The surface covered by the binder is mostly helical, with a stretch of strand and a few loop residues at its edges, and it mixes hydrophobic side chains with polar and charged ones. It belongs to the target, an Asp23/Gls24 family envelope stress response protein from Mycoplasmatota, and the sequence used may be one domain of that protein. All structures and binding effects described here were computed, and none was measured.

Target sequence: MNVITVSSGLNQTYSVSEDVLIQLIQQCASEVGNIKLDGTPKIVFNKDFSNASFIIDVKVKRNKNLGEVIDQFTSEFQSRFESLIDIKPQNIRVCFTDNY

Starting antibody Fv: VH: QVQLQQSDAELVKPGASVKISCKASGYTFTNSEMHWVKQKPEQGLEWIGYIILFRARLKYNEKFKGKATLTADKSSSTAYMQLNSLTSEDSAVYFCKMKHSEYWGQGTTLTVSS VL: DIVMTQSQKFMSTSLGNRVSVTCKASQNIGAKAAWFQQKPGQSPKTLIYSAKYIYSGVPDRFTGSGSGTDFTLTINNVQSEDLAEYFCQQSKSGKGTFGGGTKLEIK

Predicted starting complex, target first:
Amino acid sequence: MNVITVSSGLNQTYSVSEDVLIQLIQQCASEVGNIKLDGTPKIVFNKDFSNASFIIDVKVKRNKNLGEVIDQFTSEFQSRFESLIDIKPQNIRVCFTDNY
Amino acid sequence: QVQLQQSDAELVKPGASVKISCKASGYTFTNSEMHWVKQKPEQGLEWIGYIILFRARLKYNEKFKGKATLTADKSSSTAYMQLNSLTSEDSAVYFCKMKHSEYWGQGTTLTVSS
Amino acid sequence: DIVMTQSQKFMSTSLGNRVSVTCKASQNIGAKAAWFQQKPGQSPKTLIYSAKYIYSGVPDRFTGSGSGTDFTLTINNVQSEDLAEYFCQQSKSGKGTFGGGTKLEIK
């Protein structure tokens, strides 16, 4: 089962699905700008549902600073993930694949 | 895109209470942290607090504890801020904003006048 | 609580010039600073987040710099539409405290 389970106050839990995490990544790319996802992000869920690791292939707009754009995207993704789940992602690997 | 629509301007008497609403459209789980900001005429911005629409988490600026109460209705994607025991110092424009998308509501003007 | 101080309340410049707005935090906040623009009668707009990253749709003539306690918003080639008030904000503590603002005028 591909989820992350989050405690929400006393005696409450909720689970975040793979689809929600993919939507989060897609929205980060769209709103940060100068970056596009290359294919579907790959998510490796912890067996105990505590967290996940992320492999995200990206294209970066021609004539933009590669490091800055990727750092901007990674920072935004981590920030939104923390707001949703209250912890940092296990691991984030962003792979540059091409310009666009 | 998130769009934030705030309730209409309010004119109220001192001592009363008011509840300002902020309805988010286009909202998803990925952008649920709603902040509230106060701005007095021709003055700076003052952070009041935030509430996360999706889960029970909120935080207040200590200055506004007891003055402001933040609530949310997840089913309508609406955040509320109630201001109590109003005085002329509460006269201001109040904004809601989503943290991660940096969208701001249009502002709700509150005038506290005898 | 973290106090953000903008020591210049007013600044004047001419079209095409370069202007720098400064902001000082009362304690080290790393890079957790943001900059906002507010024109009269409008809601604030995000310019810069995490001290240096330009938000989507913001002209490249806006840049942010700094870390720790000292932060700077720089506007290159000032345009007439840049006439506004500029605010810094810290987010280190999860509380979003603002600086007092700096009004930019064109002389």

Binder residues are marked HC (heavy chain) or LC (light chain) and numbered sequentially along each chain, while unmarked residues belong to the target. The starting Fv, which could not be placed on the target with confidence, served as the first baseline, meaning the best design so far.

## Design 1: HC F54Y

When HC F54Y was introduced, the predicted complex was about as tight as before. The mutation added a hydroxyl to an aromatic ring in CDR-H2. Neither version had a reliable pose from which to read contacts, and the baseline stayed.

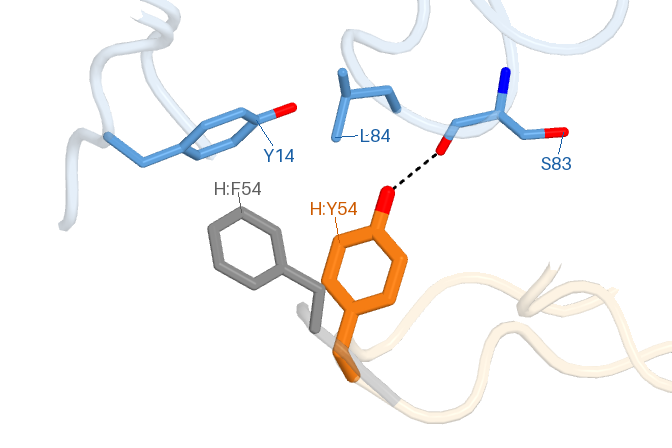
HC F54Y with the target's Tyr14, Ser83 and Leu84, showing the old side chain in gray, the new one in orange and target residues in blue. The close-ups each come from a single predicted structure, whose polar contacts are dashed; only those that persist from model to model count as bonds in the text.

## Design 2: HC H100S, LC Y49N

The variant with HC H100S and LC Y49N was a worse predicted binder than the baseline. Rings in CDR-H3 and the LC framework gave way to small polar groups. The pose remained uncertain, so no contact explained the decline, and both mutations were dropped.

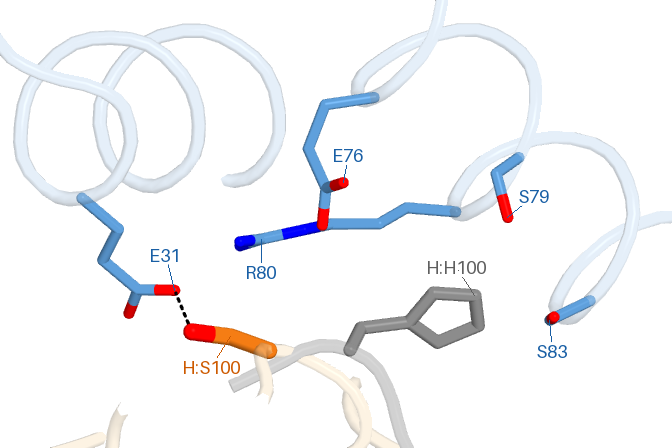
HC H100S with the target's Glu31, Glu76, Ser79, Arg80 and Ser83.

## Design 3: HC F54Y, HC H100Y, LC Y53Q

With HC F54Y, HC H100Y and LC Y53Q, binding was expected to decrease. There was again no dependable pose. HC F54Y had been neutral alone, which cast suspicion on the CDR-H3 and CDR-L2 mutations without separating them. None was kept.

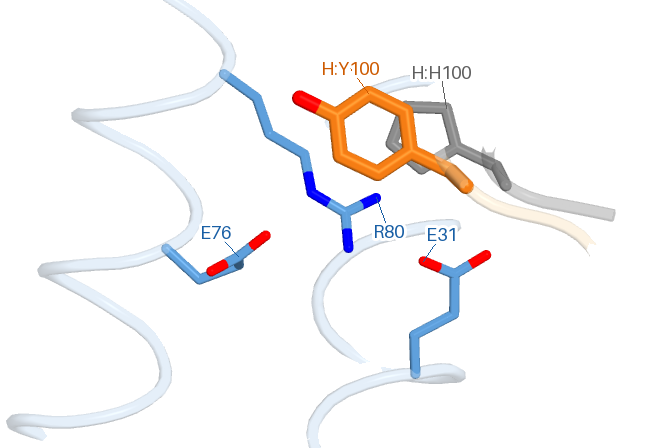
HC H100Y with the target's Glu31, Glu76 and Arg80, the old binder laid onto the new pose.

## Design 4: LC Y53T

LC Y53T was predicted to be unfavorable and was discarded. No trustworthy contacts were available, but this lone mutation suggested that a small polar residue served this CDR-L2 position less well than an aromatic ring.

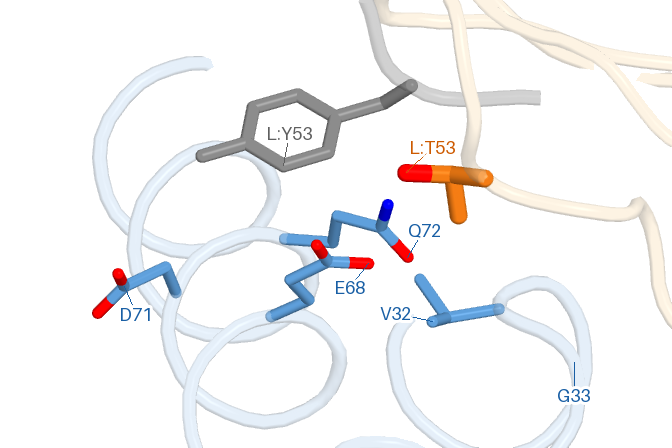
LC Y53T with the target's Val32, Gly33, Glu68, Asp71 and Gln72.

## Design 5: HC N31I, LC Y53W

When HC N31I and LC Y53W were introduced, the modelled complex became tighter. A confident pose also emerged. HC Ile31, in CDR-H1, rested against the target's Leu24 and Leu84, a hydrophobic patch plausibly better matched by isoleucine than by asparagine. LC Trp53 spread its broad ring over Glu68, Asp71 and Gln72 on a helix. The credit could not be divided, and both mutations entered the baseline.

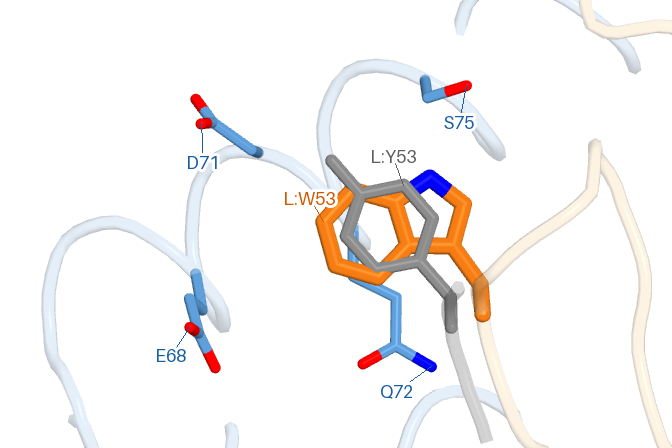
LC Y53W with the target's Glu68, Asp71, Gln72 and Ser75.

## Design 6: HC R55N, LC W53Y

The variant with HC R55N and LC W53Y was predicted to bind about as well as the baseline. In CDR-H2, HC Asn55 preserved the arginine's hydrogen bond and packing with Tyr14, but gave up its hydrogen bond to the Leu84 backbone and its salt bridge with Asp86. LC Tyr53 reached only Gln72, and HC Phe54 left Val16.

New contacts from HC Glu33 to Ser83 and from HC Arg57 to Asp86 may have compensated. The pose evidently could survive without LC Trp53, but the baseline was unchanged.

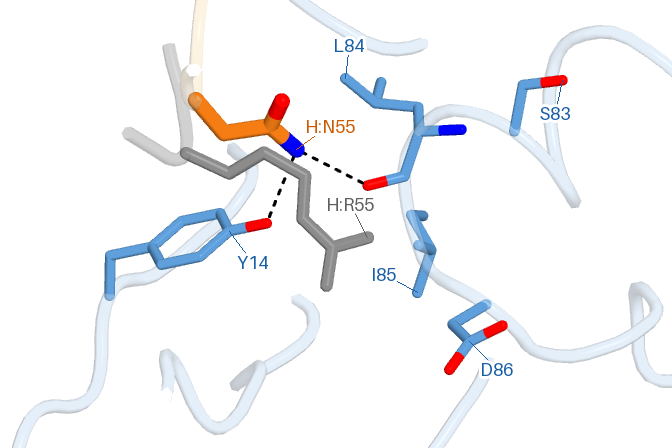
HC R55N with the target's Tyr14, Ser83, Leu84, Ile85 and Asp86.

## Design 7: HC I31L, HC E33R, HC H100M

With HC I31L, E33R and H100M, binding was expected to fall, and the pose became uncertain. In the baseline, HC Ile31 had met Leu24 and Leu84, and HC Glu33 had hydrogen-bonded to Ser83. HC His100 had lain against Ser79 and Arg80, with hydrogen bonds to Glu76 and, through its own backbone, to Arg80.

The altered branching, the charge reversal or the loss of histidine's polar ring could each have been responsible. All three mutations were dropped.

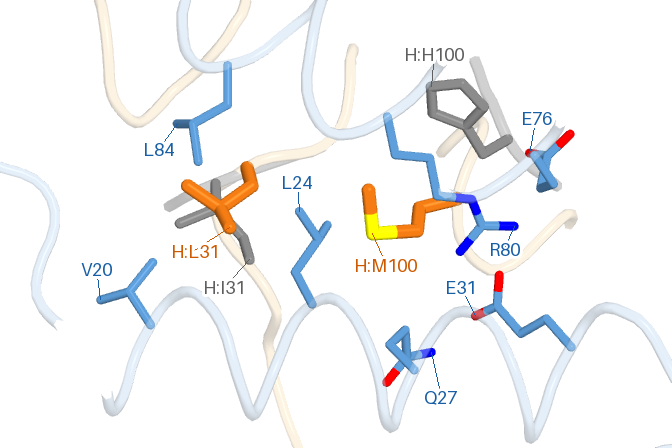
HC H100M and HC I31L with the target's Val20, Leu24, Gln27, Glu31, Glu76, Arg80 and Leu84.

## Design 8: HC I52L

HC I52L was favorable in the prediction and joined the baseline. Both side chains only grazed Ser83, so the contacts did not explain the gain. Moving the branch point away from the backbone may have helped CDR-H2 settle.

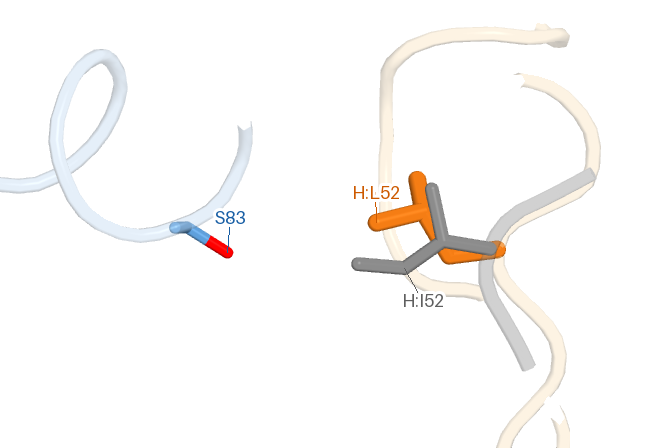
HC I52L with the target's Ser83.

## Design 9: LC I54E, LC Y55R

When LC I54E and Y55R were introduced in CDR-L2, the computed complex was essentially no tighter or weaker. LC Glu54 retained the hydrogen bond to Gln72, which came from the backbone and needed no particular side chain. LC Tyr55 had just brushed Glu31, whereas LC Arg55 brought positive charge close to Arg80.

Any repulsion may have been offset as HC Thr28 met Gln23 and HC Arg57 hydrogen-bonded to the Ser83 backbone. Neither mutation was kept.

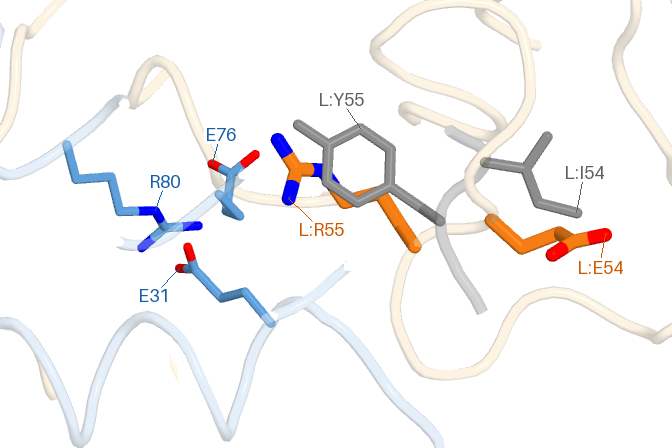
LC Y55R and LC I54E with the target's Glu31, Glu76 and Arg80.

## Design 10: HC E33Q, LC G94Y, LC K95P

The variant with HC E33Q, LC G94Y and LC K95P was a better predicted binder and became the baseline. HC Gln33 traded the glutamate's hydrogen bond to Ser83 for a glancing contact, and the two CDR-L3 positions had no consistent contact with the target before or after. Elsewhere, HC Ser101 gained a hydrogen bond to Glu31 and HC Ile31 left Leu24.

The benefit may have been indirect, perhaps through a stiffer CDR-L3, but it could not be assigned to any one mutation.

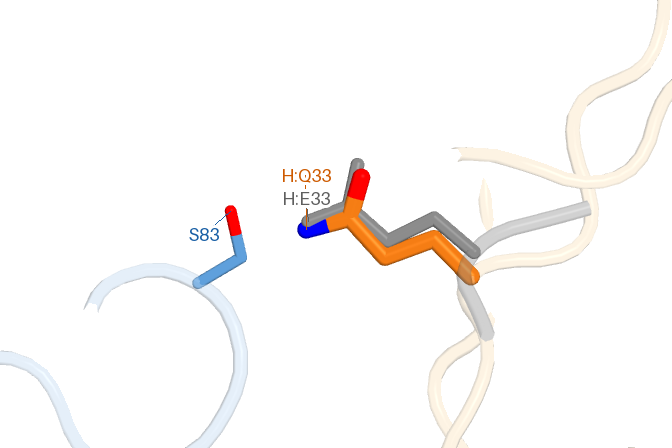
HC E33Q with the target's Ser83.

## Design 11: HC R57H, LC Y49R

With HC R57H and LC Y49R, binding was expected to weaken. HC Arg57, in CDR-H2, had formed a salt bridge with Asp86, while the shorter histidine made no lasting contact. LC Arg49 stayed against Glu76 and added a salt bridge to it, but lacked the tyrosine's hydrogen bond to Gln72.

LC Trp53 picked up Glu68, but HC His100 lost its packing with Ser79 and HC Ser101 its bond to Glu31. The new charge pair apparently did not cover the losses, and the baseline stayed.

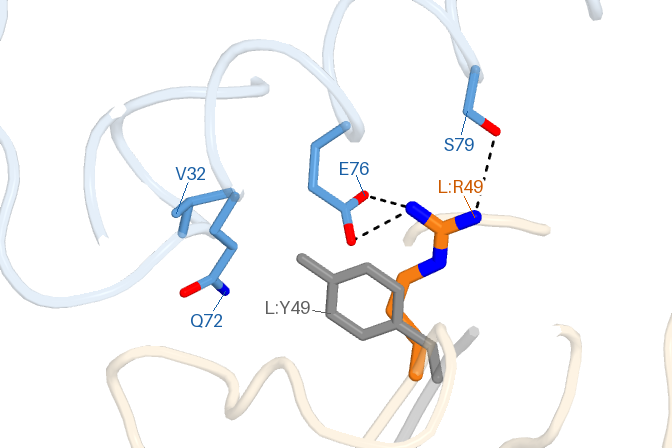
LC Y49R with the target's Val32, Gln72, Glu76 and Ser79.

## Design 12: HC S101G

HC S101G was predicted to be favorable and was carried forward. The serine had hydrogen-bonded to Gln27 and Glu31, whereas the glycine only skimmed Glu31 and Arg80. HC His100 also lost its backbone bond to Arg80.

In exchange, HC Tyr103 settled against Glu31 and hydrogen-bonded to it, and LC Tyr55 gained a hydrogen bond to Glu76. Glycine probably gave CDR-H3 the room or flexibility to let these tyrosines engage.

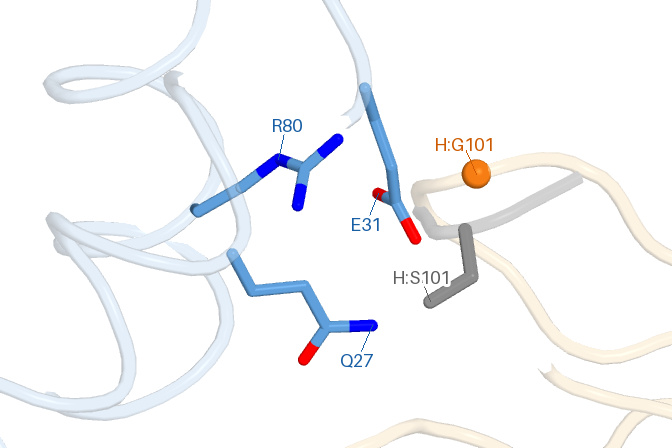
HC S101G with the target's Gln27, Glu31 and Arg80.

## Design 13: HC F54L

When HC F54L was introduced, the predicted strength of the complex hardly changed. The phenylalanine had spanned Val16 and Leu84. Leucine reached only Leu84, which HC Leu52 now contacted too. This hydrophobic patch seemed not to require a ring, but the baseline kept HC Phe54.

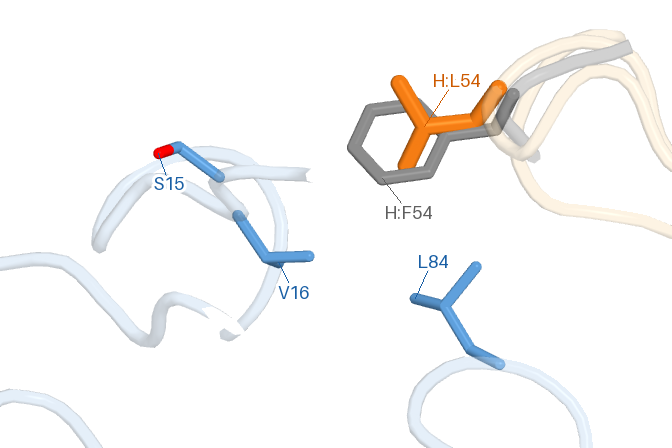
HC F54L with the target's Ser15, Val16 and Leu84.

## Design 14: HC R57Q, LC Y49D

The variant with HC R57Q and LC Y49D was a far worse predicted binder and was discarded. Neutral HC Gln57 lost the Asp86 salt bridge. LC Asp49 gave up the tyrosine's contacts with Gln72 and Glu76 and placed a negative charge near Glu76.

LC Tyr55 also came away from Glu76, and HC Arg55 from Val6, despite new packing by the binder at Asp86, Ser75 and Glu31. Repulsion could explain why the decline exceeded that of design 11, although both positions differed between the two.

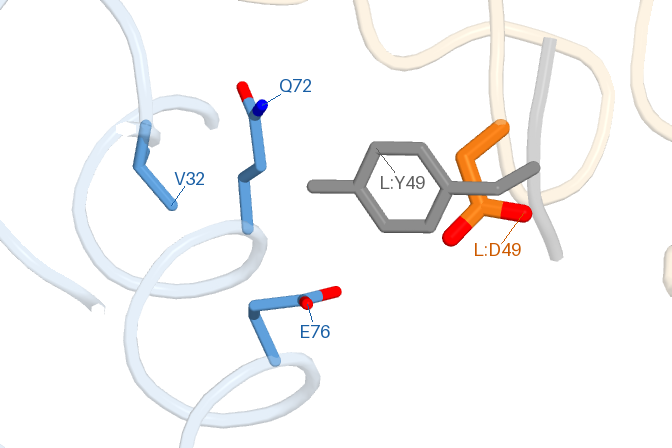
LC Y49D with the target's Val32, Gln72 and Glu76.

## Design 15: HC Y27Q, HC F54Y, LC Y55V

With HC Y27Q, HC F54Y and LC Y55V, binding was expected to stay roughly level. In CDR-H1, HC Gln27 exchanged the tyrosine's packing against the target's Gln27 for a backbone hydrogen bond to Gln23. HC Tyr54 kept Val16 and Leu84, added Val20 and hydrogen-bonded to the Ser15 backbone. HC Ile31 shifted from Val20 to Gln23, and HC Leu52 reached Leu84.

LC Val55 lost the tyrosine's hold on Glu31 and Glu76, and the neighboring backbone bonds from LC Ile54 to Gln72 and LC Ser56 to Glu31 disappeared. HC gains may have balanced LC losses, and the baseline stayed.

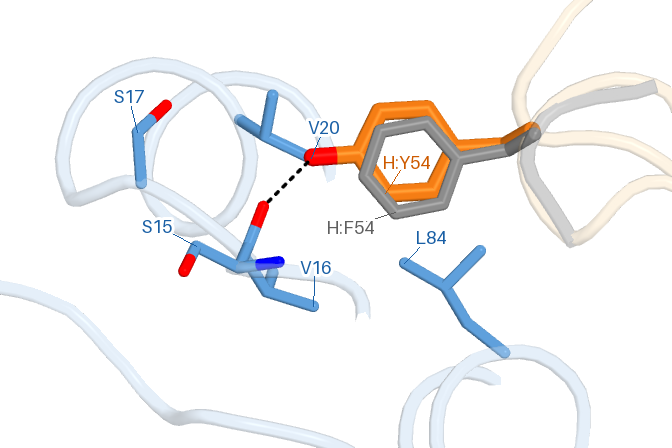
HC F54Y with the target's Ser15, Val16, Ser17, Val20 and Leu84.

## Design 16: HC R55A, HC R57F, HC Y103A

Together, HC R55A, R57F and Y103A were predicted to be strongly unfavorable, and no reliable pose remained. Both arginines had formed salt bridges with Asp86, and HC Arg55 had also touched Val6 and bonded to the Leu84 backbone. HC Tyr103 had held Glu31. The nonpolar replacements could supply none of these polar bonds, a likely cause of the decline, and none was kept.

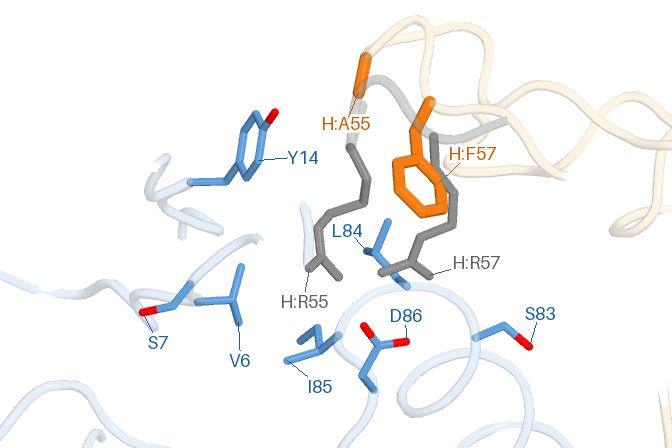
HC R55A and HC R57F with the target's Val6, Ser7, Tyr14, Ser83, Leu84, Ile85 and Asp86, the variant laid onto the earlier design's pose.

## The final design and the target's preferences

Design 12 was the best overall, with a confident interface and far better predicted binding than the start. It carried HC N31I, E33Q, I52L and S101G, along with LC Y53W, G94Y and K95P.

Final sequence: VH: QVQLQQSDAELVKPGASVKISCKASGYTFTISQMHWVKQKPEQGLEWIGYILLFRARLKYNEKFKGKATLTADKSSSTAYMQLNSLTSEDSAVYFCKMKHGEYWGQGTTLTVSS VL: DIVMTQSQKFMSTSLGNRVSVTCKASQNIGAKAAWFQQKPGQSPKTLIYSAKWIYSGVPDRFTGSGSGTDFTLTINNVQSEDLAEYFCQQSKSYPGTFGGGTKLEIK

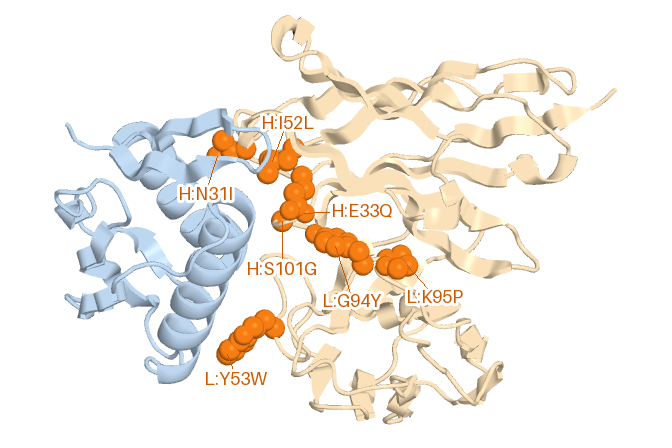
The whole final complex, with the target in pale blue, the binder in pale orange and the side chains that differ from the start as orange spheres.

The predictions favored hydrophobic cover for Val16, Val20 and Leu84, supplied by HC Ile31 and HC Phe54, with leucine or tyrosine tolerated in place of the latter. Beside this patch they favored positive charge facing Asp86. HC Arg55 could give way to asparagine in one combination, whereas every design lacking HC Arg57 fared worse, though always alongside other mutations.

Along the helices, the models favored rings that could pack and often hydrogen-bond as well: HC His100 at Ser79 and Arg80, HC Tyr103 at Glu31, LC Tyr49 at Gln72 and Glu76, and an aromatic such as LC Trp53 at Asp71 and Gln72. LC Tyr55 at Glu31 and Glu76 and HC Tyr27 at Gln27 appeared more replaceable. HC Leu52 and HC Gly101 each improved predicted binding while making little contact themselves.

The predictions argued against a small polar residue at LC position 53. From combined mutations, they also argued against replacing HC His100 or LC Tyr49, and most strongly against designs that put negative charge beside Glu76 or removed both arginines facing Asp86.